# Shaping a minibinder against a polymer-forming cytoskeletal protein

A phenylalanine stands out on the strands of this polymer-forming cytoskeletal protein, a large aromatic ring in a site otherwise built from smaller hydrophobic residues and polar or charged ones. Here a 92-residue minibinder faces that site in a ranked series of variants. None of these binders has been made or assayed, and every structure and effect on binding is a prediction.

Target sequence: MFNRENKLEKFKDAETVIGASIKVKGNFHGQGNIIIEGTLEGSLKTDASIFIGEKAKVVAAVEARDLIVNGEIKGNTKVKNYLSLGGTAKINGDVQYGVLSIEKGAIINGQLLATGEPGKKGTEKEEENENKLIEE

Starting binder: SSIENIMEIGGYDVIINFYEEDEELLSRIFARYMRRLSEEHRRFEEELAKDPREGVRRILEKVREAFADELDMTFEIGDNGEVEVVVRAKHN

Modelled complex:
């Protein structure tokens, strides 16, 4: 059982931390890592990584390079590279991602789209890849 | 562009509005401001427990002093349990 503290070690230099009792409304546009433990409404964008804590409630369009979710997101999510959903995660909205990791218990209510980031397998035969995955 | 932050300090609902047209600058101001506010809140925790209104005032004054060269900050502590704070970047 890997704990929350090991994941947060990568975020020790986070540019922005929104604490559990804090409610933010607005368009948050950063360049560094962001930790959300409280409530955010509006939009949330960074060029780096976002961590959404277990009790966090995000009602926003979310855009990041990497995203780790243990809390709730209502809105569309666009993740350039890696999306990790913990067992307590709940997303209501459409999700785009490069690579997806889902723990048992995560809930997603919306469409999922793998965007085929550069370097993925080295081929771009989307129909064949889809058929190949189905036929396994 | 703006960010509205709502939090509780000393039993007061503290509403902080940050205004800046540059969204990246706005986000940086918010992050630095909130970090300093958290530090001052911690430093005045005992005073806040004894006299919430004066504690809140002193916390906000210390934050205002810390950013005096960078931000224009005003605040009003209301009798209704609310504190309204306005934060703007200084542009010269």
């Amino acid at each position: 059982m890997f704990n929350r503290e090991n994941k947060l070690e990568k975020f020790k230099d986070a540019e922005t931390v929104i604490g559990a009792s804090i409610k933010v409304k607005g368009n948050f546009h950063g360049q560094g890592n962001i930790i959300i433990e409280g409530t955010l409404e509006g939009s949330l964008k960074t060029d780096a990584s976002i961590f959404i804590g277990e009790k966090a409630k995000v009602v926003a369009a979310v855009e990041a390079r990497d995203l780790i979710v243990n809390g709730e997101i209502k809105g569309n999510t666009k993740v350039k590279n890696y999306l990790s959903l913990g067992g307590t995660a709940k997303i209501n909205g459409d999700v785009q991602y490069g690579v997806l990791s889902i723990e048992k218990g995560a809930i997603i209510n919306g469409q999922l789209l793998a965007t085929g980031e550069p370097g993925k397998k080295g081929t771009e035969k989307e129909e064949e890849n889809e058929n190949k995955l189905i036929e396994e | 562009s703006s960010i509205e932050n709502i939090m509780e300090i000393g039993g007061y609902d503290v509403i902080i509005n940050f205004y800046e047209e540059d969204e990246e600058l706005l986000s940086r101001i918010f992050a630095r401001y909130m970090r300093r506010l958290s530090e001052e809140h911690r430093r005045f925790e005992e005073e806040l427990a004894k006299d919430p209104r004066e504690g809140v005032r002193r916390i906000l004054e210390k934050v205002r002093e810390a950013f005096a060269d960078e931000l224009d900050m005003t605040f009003e502590i209301g009798d209704n349990g609310e504190v309204e704070v306005v934060v703007r970047a200084k542009h010269n």

The binder meets the target with its first strand and first helix. Each step makes one substitution in the binder and compares the result with the reference, the best design up to that point.

Step 1. Glu23→Leu changes a helix residue that only grazes the target's Asn27 and His29. The variant scores far below the reference and is set aside. It has no reliable bound model, so the cause is uncertain, but a hydrophobic side chain may be a poor neighbor for those polar residues.

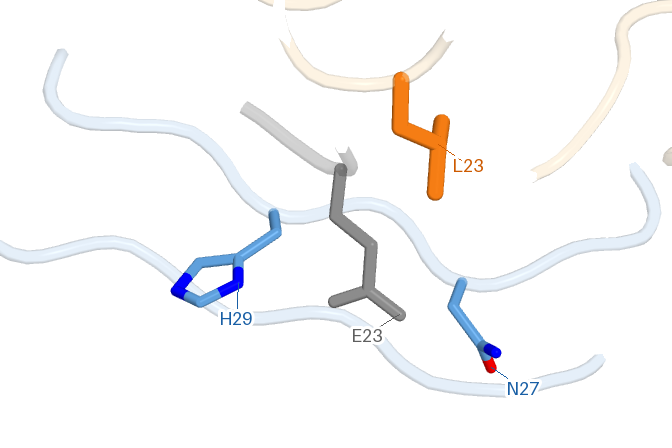
Glu23→Leu laid onto the earlier design's pose, with the old side chain gray, the new one orange and the target's Asn27 and His29 blue. Dashes in these pictures mark polar contacts in a single prediction; the discussion ignores those that don't recur across predictions.

Step 2. Glu4→Trp puts a large ring on the binder's strand, where the glutamate's backbone hydrogen-bonds to that of the target's Lys25. It scores below the reference and is dropped. The binder cannot be placed with confidence, though losing a negative charge beside a lysine is a plausible cost.

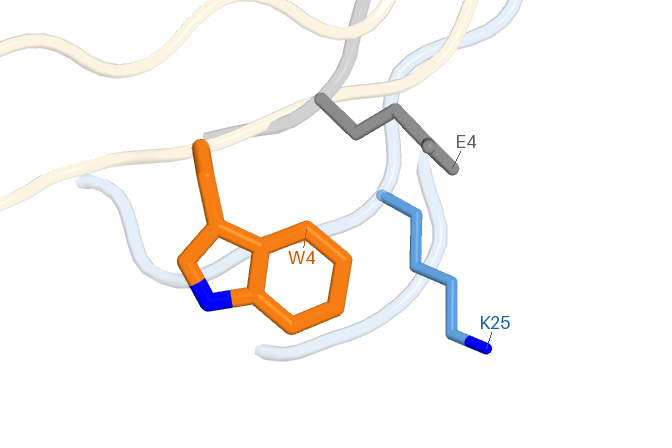
Glu4→Trp beside the target's Lys25.

Step 3. The helix residue Phe30 rests against the target's Ile18, Val24 and Phe28. Phe30→Leu scores far below the reference, so phenylalanine stays. No trustworthy complex emerges, but leucine is smaller and may fail to cover a hydrophobic patch that the flat ring spans.

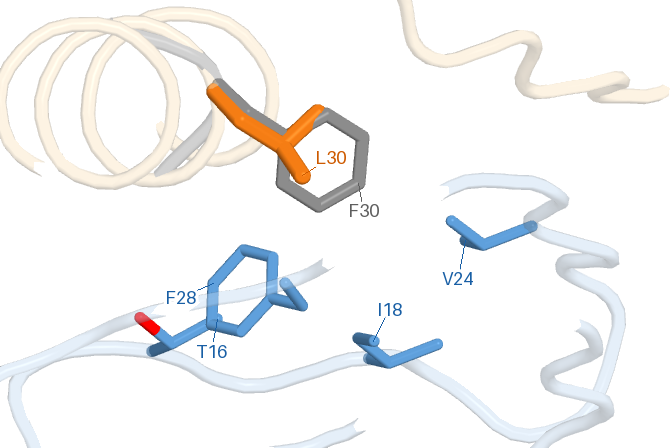
Phe30→Leu overlaid on the earlier pose, with the target's Thr16, Ile18, Val24 and Phe28.

Step 4. Arg28→Asn replaces a helix arginine that forms a salt bridge with the target's Glu15. The result scores far below the reference and is discarded. Its placement is uncertain, but a short, neutral asparagine cannot supply the same charge pairing, which probably accounts for the drop.

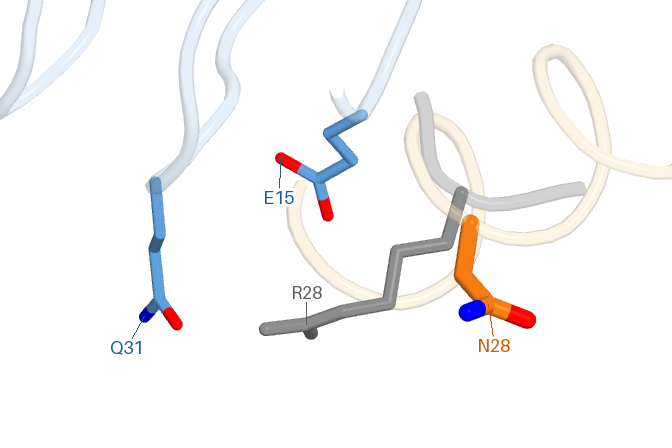
Arg28→Asn overlaid on the earlier pose, with the target's Glu15 and Gln31.

Step 5. Asn5→Leu alters a strand residue in light contact with the target's Ile22, Lys23 and Val24. This variant scores above the reference and takes its place. Leucine brushes the same residues just as lightly, so the contacts do not explain the gain. A nonpolar side chain may simply sit more comfortably near isoleucine and valine.

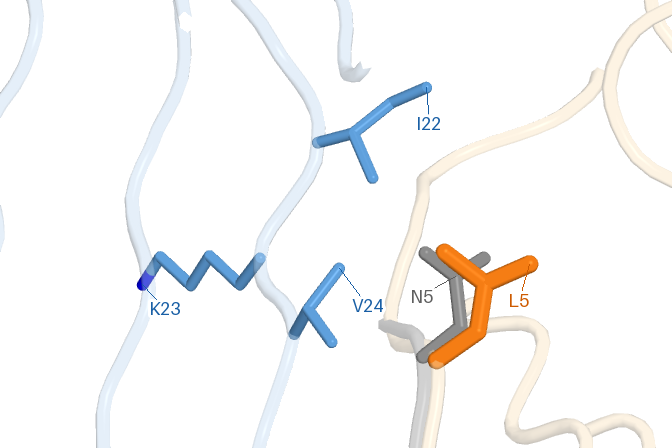
Asn5→Leu with the target's Ile22, Lys23 and Val24.

Step 6. Ile3→Trp enlarges a strand residue that leans on the target's Phe28. It scores far below the reference, and isoleucine is retained. With no dependable pose to inspect, one can only suggest that tryptophan's double ring is too bulky for this spot.

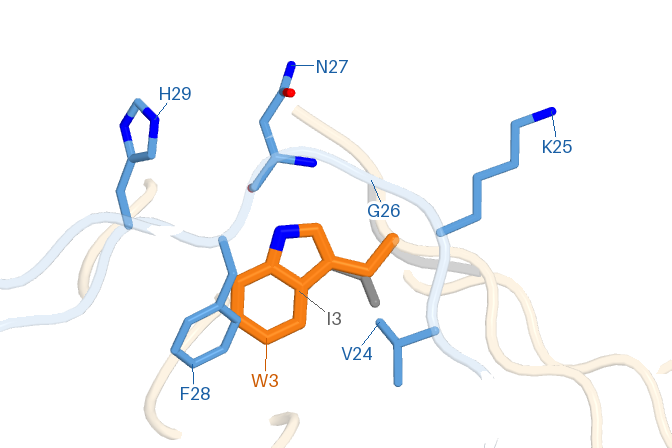
Ile3→Trp overlaid on the earlier pose, with the target's Val24 through His29.

Step 7. Glu46→Lys reverses a charge farther along the helix, where glutamate has no lasting contact with the target. The variant scores level with the reference and is not kept. Lysine finds no partner either, which likely explains the indifference. Elsewhere, a hydrogen bond from the binder's Glu23 to the target's His29 disappears without evident cost.

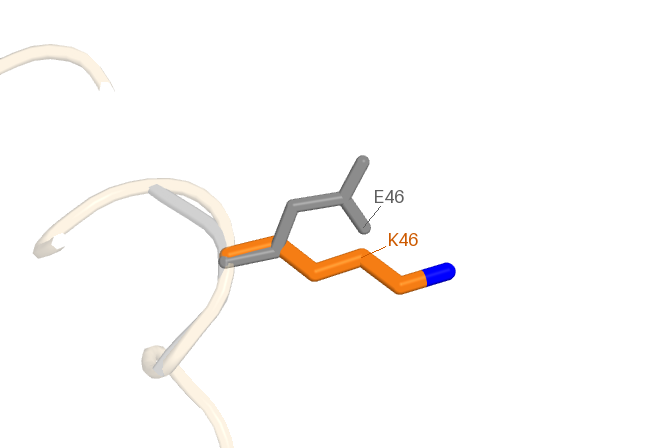
Glu46→Lys with the old binder laid onto the new pose and no target residue near enough to draw.

Step 8. In the current reference, the binder's Glu23 both lies against the target's His29 and hydrogen-bonds to it. Glu23→Tyr scores far below that design and is rejected. Tyrosine makes no stable contact, and the binder shifts. Its Leu5 and Ile6 settle against the target's Val24 and Lys25, respectively, but its Ile3 leaves the target's Phe28, its Phe30 leaves Val24, and its Ser27 loses a hydrogen bond to the His29 backbone. Since leucine also fares badly here, glutamate may help position the helix, though step 7 suggests its own hydrogen bond is not the whole reason.

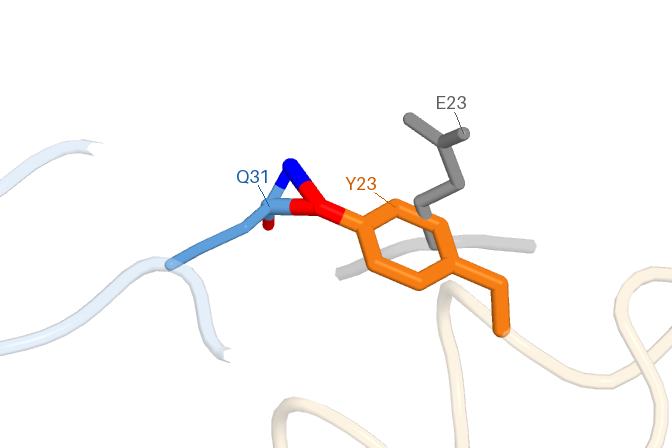
Glu23→Tyr with the target's Gln31, the old binder laid onto the new pose.

Step 9. Ser2→Met lengthens a strand residue that skims the target's Gly26 and Asn27. It scores about even with the reference, which stays. Methionine also reaches the target's Lys25, but all these contacts are faint, probably too faint to matter. The binder's Glu24 comes to rest on the target's His29, while its Glu23 loses the hydrogen bond to that histidine.

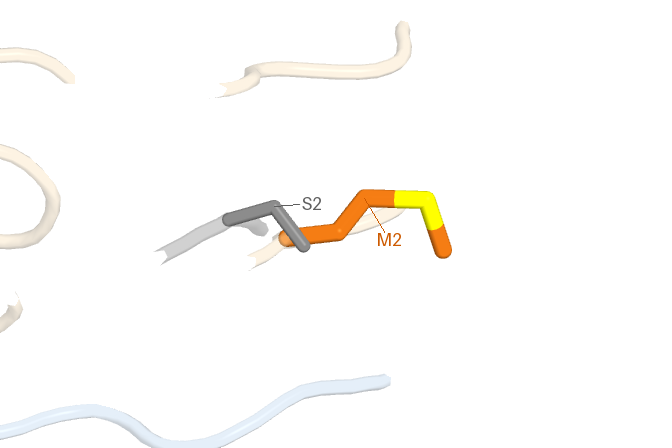
Ser2→Met, with no target residue near enough to draw.

Step 10. Glu4→Trp now appears in the design carrying Leu5, again at the backbone pairing with the target's Lys25. It scores far below the reference and is dropped. The backbone hydrogen bond survives, tryptophan lies against Lys25, and the binder's Leu5 closes on the target's Val24. These added contacts do not explain the loss, but removal of a favorable charge would fit both this step and step 2.

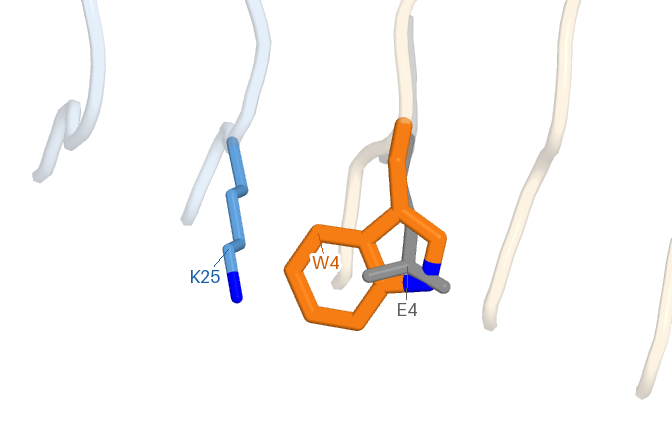
Glu4→Trp with the target's Lys25.

Step 11. Ser27→Gln swaps a small helix residue that hydrogen-bonds to the backbone of the target's His29. The substitution scores below the reference, so serine remains. Glutamine loses the bond and only brushes the target's Phe28 and His29. Its polar group probably extends too far for a gap that suits serine's short hydroxyl.

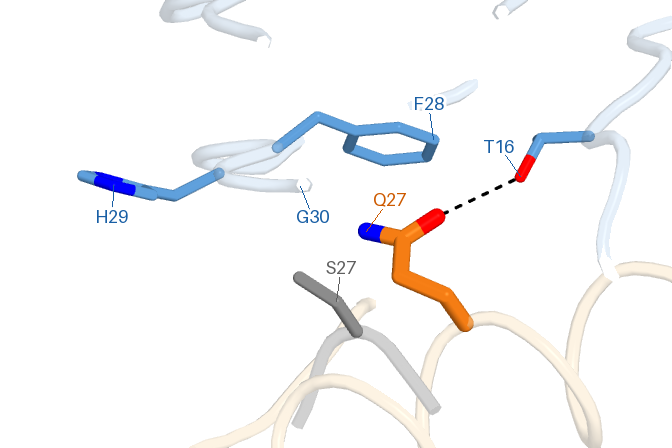
Ser27→Gln with the target's Thr16, Phe28, His29 and Gly30.

Step 12. Met34→Leu exchanges one hydrophobic helix residue for another, where methionine sits against the target's Ile22. The variant scores far above the reference and is carried forward. Leucine presses on the target's Ile18 instead, and the binder's Ile3 and Phe30 lose contact with the target's Phe28 and Thr16, respectively. A branched, less flexible side chain may fit this surface well enough to outweigh those losses.

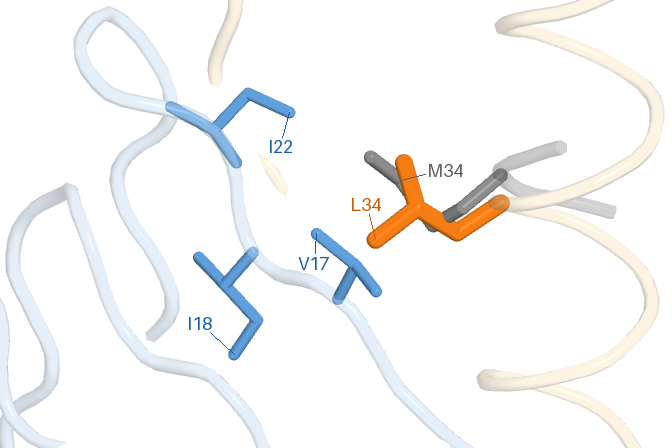
Met34→Leu with the target's Val17, Ile18 and Ile22.

Step 13. Ile6→Glu adds a charge where the binder's strand pairs, backbone to backbone, with the target's Lys23. It scores on a par with the reference and is not adopted. Glutamate keeps the hydrogen bond and lies along Lys23, and the binder's Ala31 meets the target's Phe28. The backbone, which both residues provide, seems to do the work here.

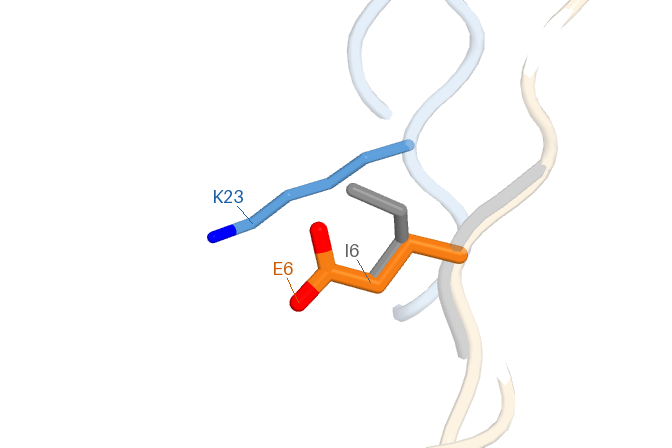
Ile6→Glu beside the target's Lys23.

Step 14. Glu8→Pro changes a strand residue with no consistent target contact. This design scores above the reference and replaces it. Proline nestles against the target's Ser21, while the binder's Ala31 trades the target's Thr16 for Phe28. The gain may come from the new contact, from proline's ring stiffening the backbone, or from both.

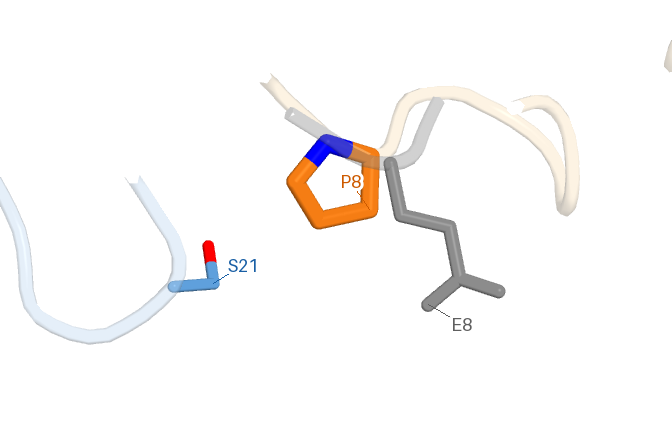
Glu8→Pro beside the target's Ser21.

Step 15. Pro8→His replaces the ring resting on the target's Ser21 with a larger, more polar one. It scores below the reference, which keeps its proline. Like the earlier glutamate, histidine holds no steady contact, supporting the idea that proline's shape or rigidity is what helps.

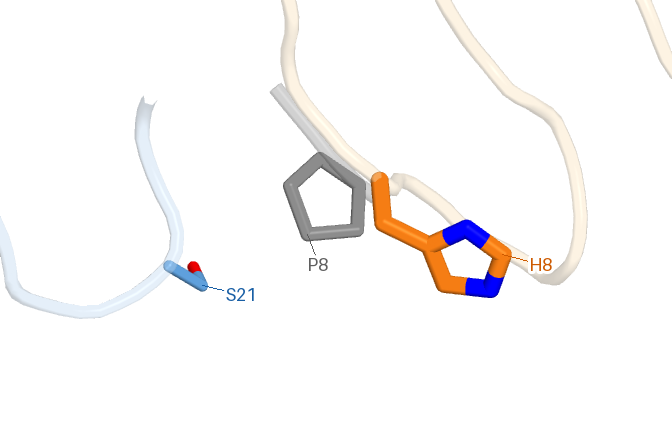
Pro8→His with the target's Ser21.

Step 16. Phe30→Pro alters the helix residue that now contacts the target's Val24 and Phe28. The variant scores far below the reference and is discarded. Proline scarcely reaches Phe28, and the binder's Ser27 also stops leaning on that ring, although its Leu5 and Ala31 gain contact with the target's Val24 and Thr16, respectively. As with leucine, lost aromatic surface is a likely cause, and proline may distort the helix as well.

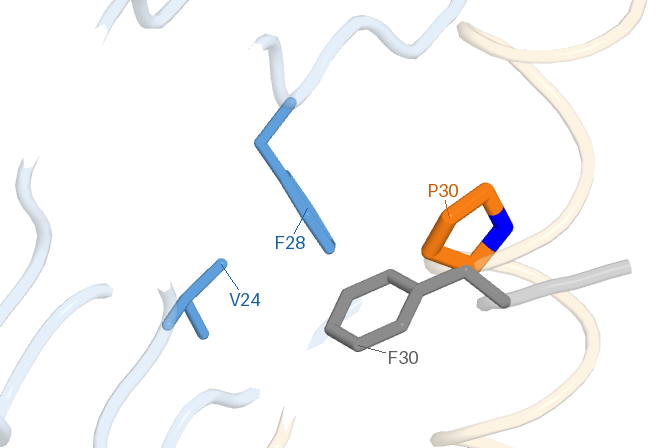
Phe30→Pro with the target's Val24 and Phe28.

Step 17. Glu24→Asn removes a charge from a helix position that has no persistent target contact in the reference. It scores about the same, and glutamate stays. Asparagine is equally unengaged, so this side chain appears to contribute little.

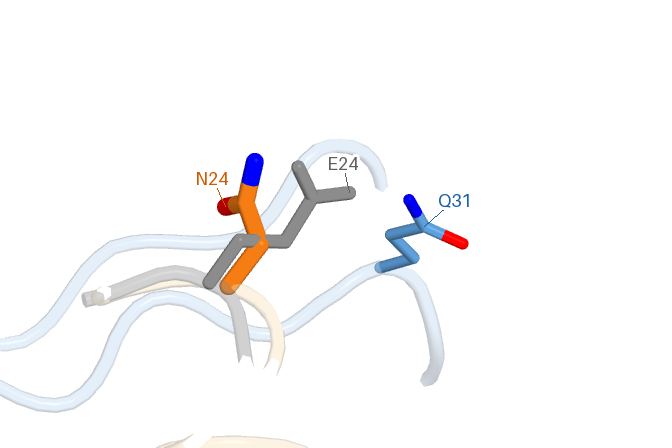
Glu24→Asn with the target's Gln31.

Step 18. Ile6→Thr places a smaller, polar residue at the backbone pairing with the target's Lys23. The variant scores level with the reference, which is retained. The backbone bond persists, and the binder's Glu4 gains a salt bridge to the target's Lys25 without a clear net benefit. Together with step 13, this suggests that position 6 accepts quite different side chains.

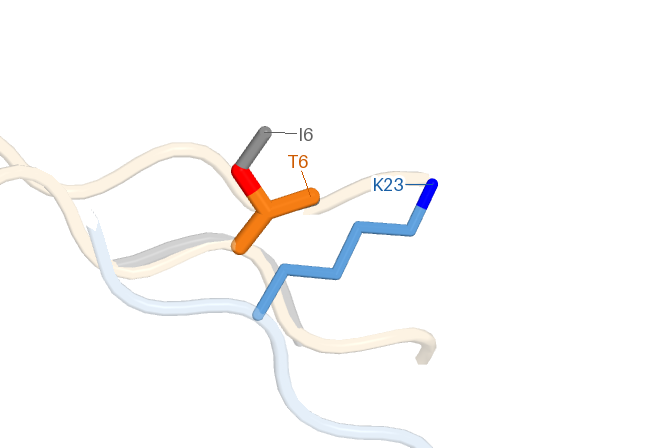
Ile6→Thr beside the target's Lys23.

The best design is the one from step 14, carrying Asn5→Leu, Met34→Leu and Glu8→Pro. It scores far above the starting binder, and its interface is predicted with confidence.

Final binder: SSIELIMPIGGYDVIINFYEEDEELLSRIFARYLRRLSEEHRRFEEELAKDPREGVRRILEKVREAFADELDMTFEIGDNGEVEVVVRAKHN

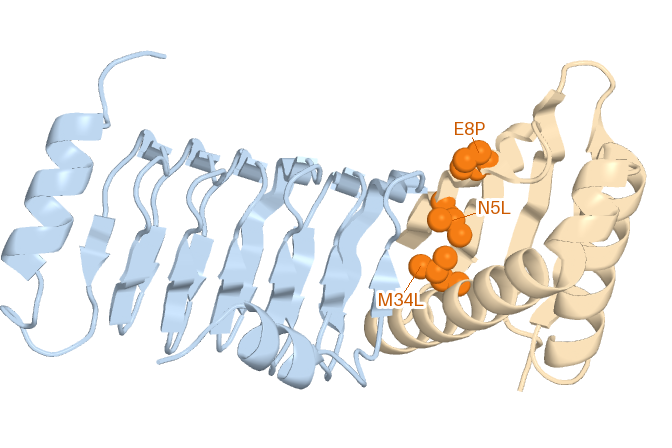
The final complex, with the target pale blue, the binder pale orange and the side chains that differ from the start as orange spheres.

The predictions favor a binder that pairs a strand with the target's backbone and lays a helix over the neighboring hydrophobic patch. On the strand, binder positions 4 and 6 hydrogen-bond to the target's Lys25 and Lys23. Position 6 accepts isoleucine, glutamate or threonine, whereas position 4 prefers glutamate to tryptophan. Leucine is favored at position 5 and proline at position 8, against the target's Ser21, while the binder's Met7, never varied here, covers the target's Ile22.

On the helix, the predictions favor an aromatic Phe30 over the target's Val24 and Phe28, a small Ser27 bonded to the backbone of the target's His29, and leucine at position 34. In the final model, the binder's Ala31 also touches the target's Phe28, and its Arg35 hydrogen-bonds to the backbone of the target's Ala14 and Glu15, though neither position is probed by a substitution. The binder's charged Glu23 and Arg28 look worth keeping, even though neither is among the main final contacts.

For predicted binding, the things to avoid are tryptophan at binder positions 3 and 4, leucine or tyrosine at 23, the longer glutamine at 27, neutral asparagine at 28, and giving up the aromatic ring at 30.